The target was Mutator protein (7,8-dihydro-8-oxoguanine-triphosphatase).

Target sequence: MTVRTPDPNPGWLSEGDLYEARSRLPMIYVEAVPVRLDPLGYVNEVGLLLQADDDASMIRSLVSGRVLYRETIRAALMRHIEKDLGPLALPQLPLSPVPFTVAEYFPAPSQTGFTDERQHAVSLAYVIPVTGECSPRQDALELTWMTPQEVLSPLVQAEFDGGRGELVKQALAFAGFNPA

Starting antibody Fv, numbered sequentially along each chain: VH: EVQLQESGPSLVKPSQTLSLTCSVTGDSVTHSIQSWIRKFPGNKLEYMGYIRISGRTSYHPSLKSRISITRDTSKNQYYLQLNSVTTEDTATYYCARFTQGYWGQGTSVTVSS VL: DIVLTQSPATLSVTPGDSVSLSCRASQSVGEFLHWYQQKSHESPRLLIKYATTLASGIPSRFSGSGSGTDFTLSINSVETEDFGMYFCQQEESDPLTFGGGTKLEIK

The structures and effects described here are a model's predictions, plausible but not verified by measurement.

The first trial changed VH Tyr50 to Trp in CDR-H2 and VL Glu92 to Asp in CDR-L3. The pair was predicted to diminish binding greatly, so the starting design remained the current lead. VH Tyr50 had rested against target Leu155, while VL Glu92 only grazed target Pro154. The variant could not be placed reliably, leaving the cause uncertain, though the larger Trp ring may have crowded the helix.

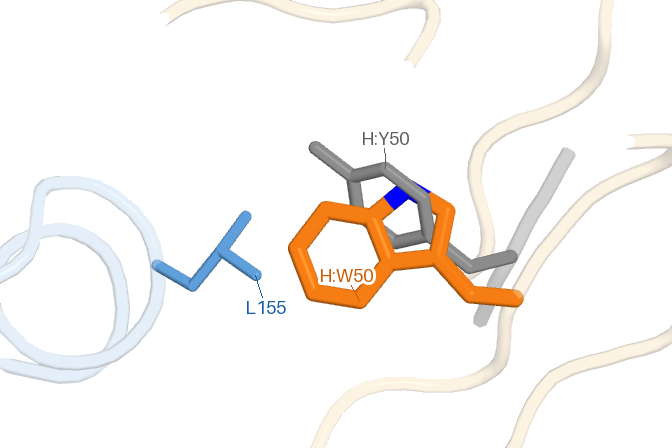
VH Tyr50 to Trp beside target Leu155, with the old side chain gray, the new one orange and target residues blue. These views use one predicted model apiece and draw its polar contacts as dashes; the text follows the consensus of the predictions, so the two can differ.

VH Ile33 to Pro in CDR-H1 and VH Thr99 to Pro in CDR-H3 came next. This variant was expected to be a stronger binder and became the current lead. VH Pro33 traded contact with target Leu155 for a faint touch on target Glu159, and VH Pro99 made no lasting contact. Elsewhere, VH His31 gained a backbone hydrogen bond to target Arg60 and VH Phe98 reached target Val156, although hydrogen bonds to target Leu155 and Ser153 disappeared. Proline restricts the backbone, so the benefit may have come from loop shape.

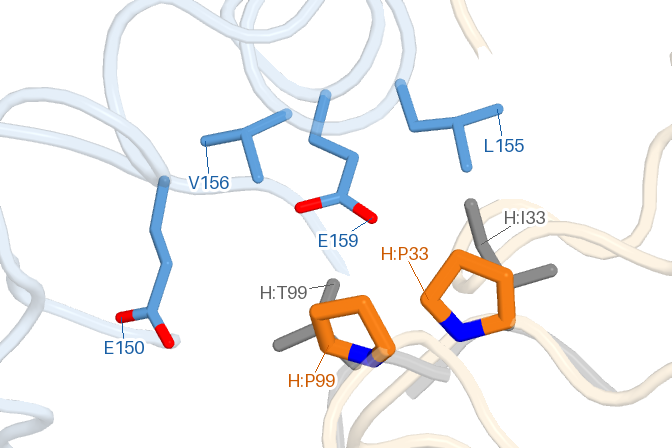
VH Ile33 to Pro and VH Thr99 to Pro, with target Glu150, Leu155, Val156 and Glu159.

Changing VH Ser54 to Asn in CDR-H2 and VL Tyr50 to Asn in CDR-L2 was predicted to be very damaging, and neither was kept. The backbone of VH Ser54 had hydrogen-bonded to target Ser57, and VL Tyr50 had lain across target Gln149 and Glu150. No dependable binding geometry emerged. Losing the broad aromatic surface was one possible cause.

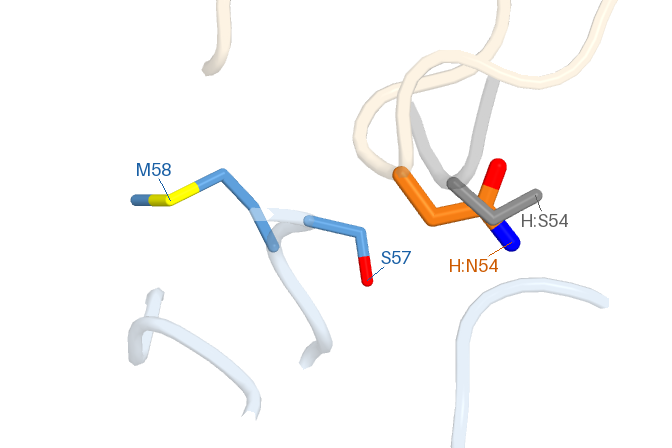
VH Ser54 to Asn near target Ser57 and Met58.

Another trial combined VH His31 to Leu in CDR-H1 with VH Ser54 to Trp. Predicted binding fell sharply, and the current lead stood. VH His31 had nestled against target Leu50 and Glu142, a mixed surface suited to a polar ring. Leu offered no polar group, and Trp added considerable bulk beside the target strand, but the modelled complex was too uncertain to assign blame.

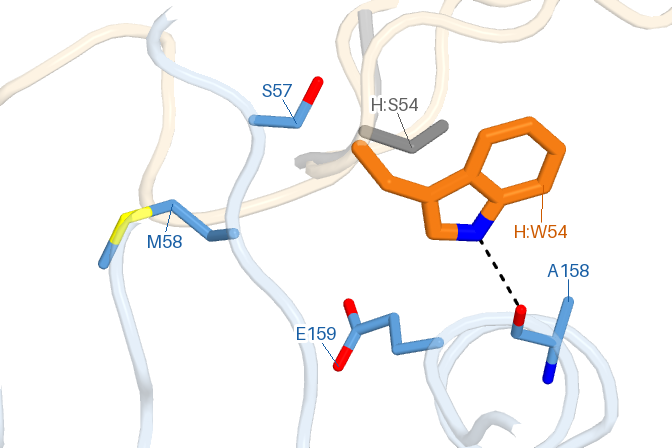
VH Ser54 to Trp with target Ser57, Met58, Ala158 and Glu159.

VH Arg52 to Leu and VH Ser54 to Asn, both in CDR-H2, were together predicted to boost binding and entered the current lead. VH Arg52 had no persistent partner, whereas Leu settled against target Leu155, Ala158 and Glu159, a helical surface that suited a compact hydrophobic group. VH Asn54 formed a backbone-to-backbone hydrogen bond with target Met58 and also bonded to the backbone of target Ala158. Further hydrogen bonds joined the VH Ile53 backbone to target Glu159 and VH Arg56 to the target Ala158 backbone. The earlier setback with VH Asn54 therefore probably reflected its accompanying replacement or its surroundings.

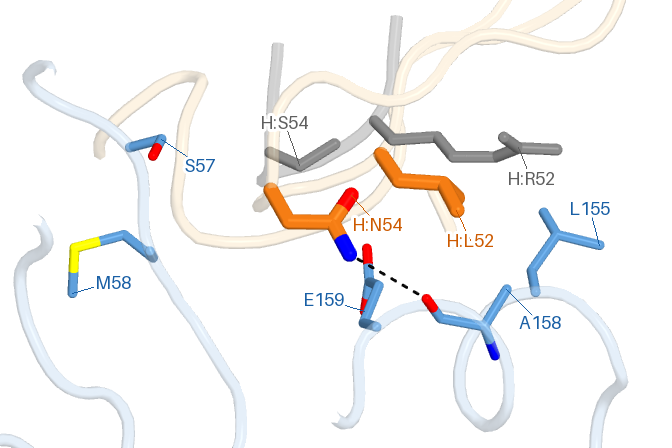
VH Arg52 to Leu and VH Ser54 to Asn, with target Ser57, Met58, Leu155, Ala158 and Glu159.

Returning VH Leu52 to Arg while changing VH Gly101 to Asp in CDR-H3 gave what was expected to be a much weaker binder, which was dropped. Arg only brushed target Ala158, and the hydrogen bonds from VH Ile53 to target Glu159 and from VH Asn54 to target Ala158 vanished. This suggested that Leu helped seat the loop, although VH Asp101, which had no stable target contact, could have acted indirectly.

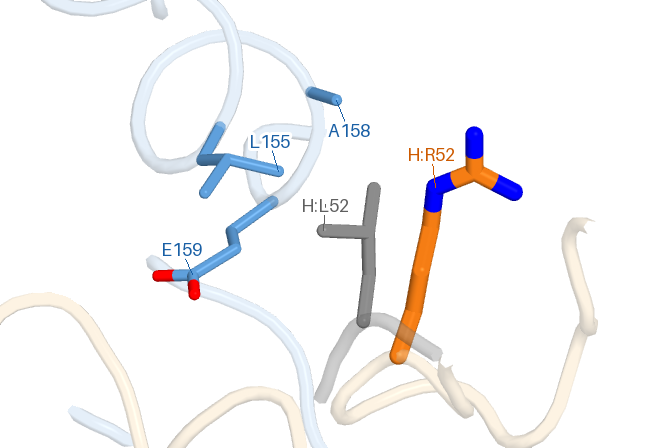
VH Leu52 to Arg beside target Leu155, Ala158 and Glu159.

VH Ser32 to Ile in CDR-H1 was then paired with VH Leu52 to Gly. The result was predicted to be highly damaging and was set aside. VH Ile32 remained peripheral, skimming target Arg60. Gly, lacking a side chain, gave up the helix contacts, and neighbouring hydrogen bonds to target Met58, Ala158 and Glu159 were lost too. An unfilled space and a looser loop offered a likely explanation.

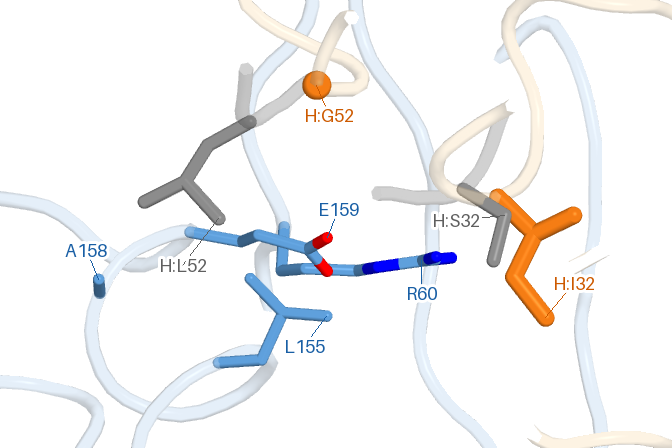
VH Ser32 to Ile and VH Leu52 to Gly, with target Arg60, Leu155, Ala158 and Glu159.

With VH Ile53 to Thr in CDR-H2 and VL Glu91 to Ser in CDR-L3, binding was predicted to diminish markedly, so the current lead was unchanged. Thr added hydrogen bonds to target Met58 and Glu159 but surrendered Ile's close fit against target Met58, Ile59 and Arg60. VL Glu91, which in the current lead again hydrogen-bonded to target Ser153 and touched target Leu155, lost both contacts as the shorter Ser. The new polar bonds apparently could not repay these losses.

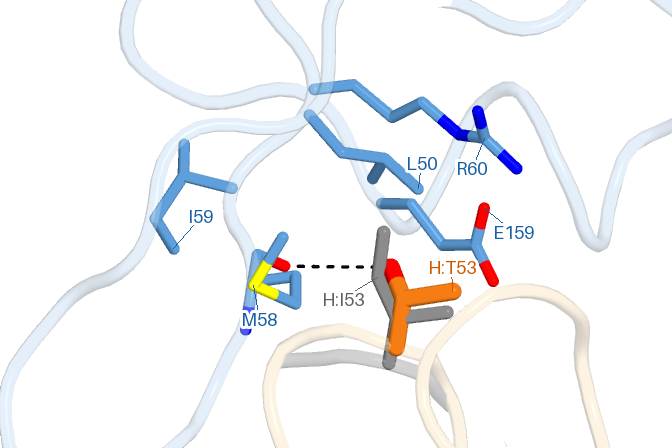
VH Ile53 to Thr among target Leu50, Met58, Ile59, Arg60 and Glu159.

The next trial changed VH Pro33 to Lys and VH Leu52 to Tyr. Expected to be a far weaker binder, the variant was discarded. Both original residues had fitted against target Leu155 and Glu159. No trustworthy arrangement was found for the longer side chains, which may have overfilled this shared space.

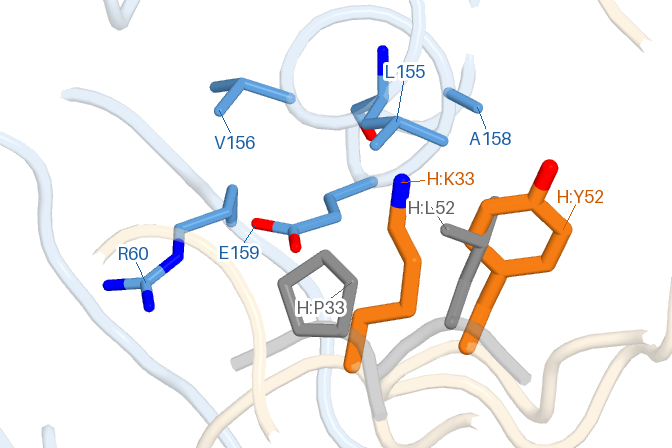
VH Pro33 to Lys and VH Leu52 to Tyr, with target Arg60, Leu155, Val156, Ala158 and Glu159.

VH Phe98 to Arg in CDR-H3, alongside VL Thr52 to Ser in CDR-L2, was predicted to be severely damaging and went no further. The Phe ring had covered target Glu150, Ser153 and Val156, whereas Arg leaned on target Leu155 instead, and VL Glu91 lost its hydrogen bond. Either residue at VL position 52 scarcely reached target Ala180, making the missing ring the likelier cause.

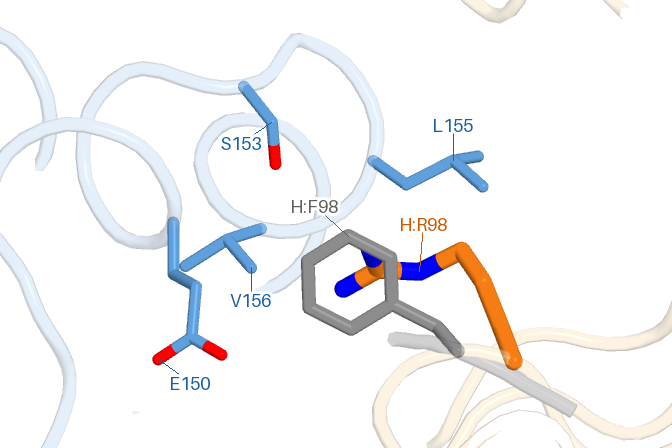
VH Phe98 to Arg with target Glu150, Ser153, Leu155 and Val156.

Replacing VL Tyr50 with Phe and VL Glu91 with Arg was predicted to diminish binding substantially, and the current lead held. VL Phe50 preserved the contacts with target Gln149 and Glu150. VL Arg91, however, lost the bond to target Ser153, and VH Phe98 lost its contacts with the helix region. The longer, oppositely charged Arg may have disturbed that area.

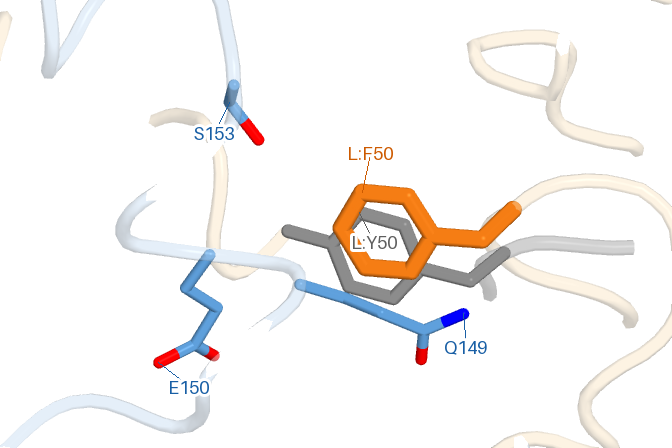
VL Tyr50 to Phe near target Gln149, Glu150 and Ser153.

VH Thr30 to Val in CDR-H1 and VL Glu31 to Phe in CDR-L1 were predicted to be advantageous together, and both joined the current lead. Each original residue had made only glancing contacts. Val, shaped like Thr but nonpolar, now sat against target Met58, while Phe spread over target Gln149, Leu152 and Pro179. Both plausibly buried more hydrophobic surface at the interface edges, though their contributions were not separated.

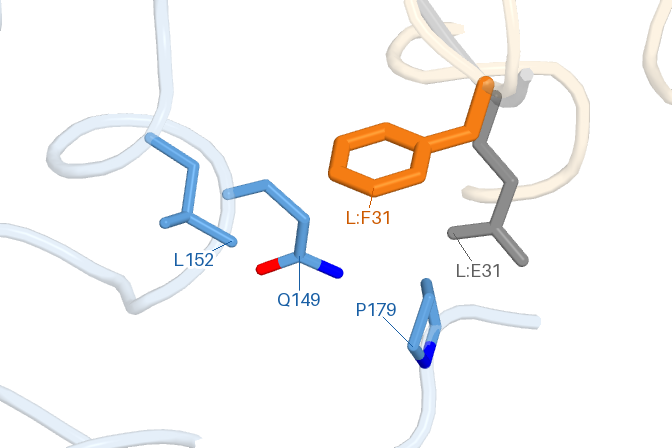
VL Glu31 to Phe with target Gln149, Leu152 and Pro179.

A trial of VH Tyr50 to Ile with VL Glu91 to Leu yielded an expected much weaker binder, which was not retained. VH Ile50 still met target Leu155, but VL Leu91 could not hydrogen-bond to target Ser153 and only skirted target Pro154 and Leu155. VL Phe31 also slipped off target Leu152. Added hydrophobicity seemed a poor substitute for a well-placed polar group.

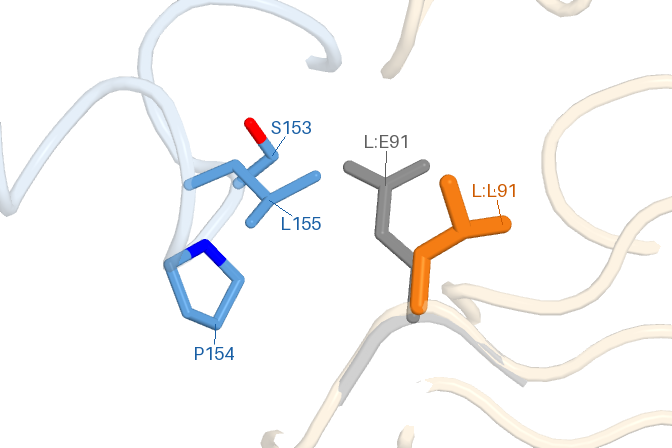
VL Glu91 to Leu beside target Ser153, Pro154 and Leu155.

VH Leu52 to Ile and VH Phe98 to Leu were together predicted to diminish binding steeply, leaving the current lead in place. Ile, which branches closer to the backbone, kept target Ala158 but lost target Leu155 and Glu159. VH Leu98 held none of the ring's contacts. Both replacements were hydrophobic, so shape and reach probably mattered.

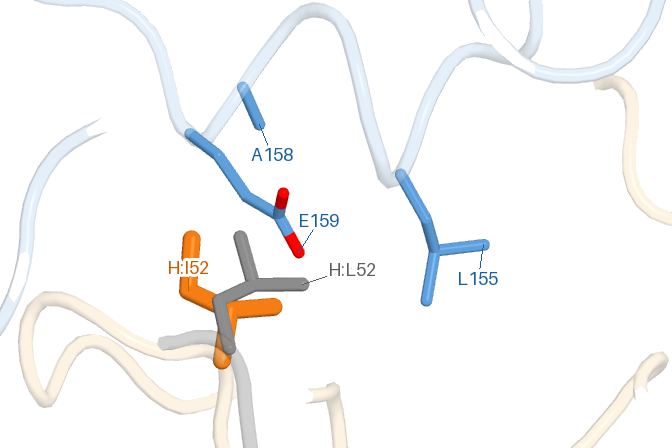
VH Leu52 to Ile with target Leu155, Ala158 and Glu159.

The best design overall carried VH Thr30 to Val, Ile33 to Pro, Arg52 to Leu, Ser54 to Asn and Thr99 to Pro, plus VL Glu31 to Phe. Its interface was modelled with confidence, and it was expected to be a far stronger binder than the start.

Final sequence: VH: EVQLQESGPSLVKPSQTLSLTCSVTGDSVVHSPQSWIRKFPGNKLEYMGYILINGRTSYHPSLKSRISITRDTSKNQYYLQLNSVTTEDTATYYCARFPQGYWGQGTSVTVSS VL: DIVLTQSPATLSVTPGDSVSLSCRASQSVGFFLHWYQQKSHESPRLLIKYATTLASGIPSRFSGSGSGTDFTLSINSVETEDFGMYFCQQEESDPLTFGGGTKLEIK

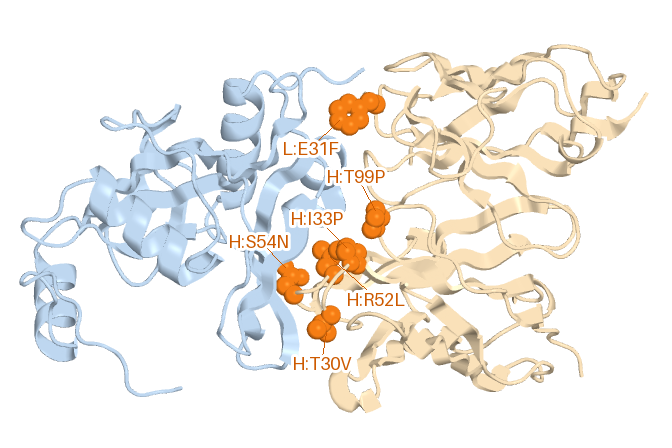
The whole final complex, with the target pale blue, the binder pale orange and the changed side chains as orange spheres.

Against this target, the predictions favored closely fitted side chains on the helical stretch from Gln149 to Glu159: Pro at VH 33, Leu at VH 52, and aromatic rings at VH 50, VH 98, VL 31, VL 32 and VL 50. Along the target's Met58 strand, they favored nonpolar VH Val30 and Ile53, with hydrogen bonds from VH His31, Ile53 and Asn54. They also favored VL Glu91 facing target Ser153, and Pro at VH 99. Because replacements came in pairs, these preferences remained inferences. The predictions argued against resizing or reshaping VH Leu52, removing the contacting rings, substituting VL Glu91, and putting long, charged side chains against the helix.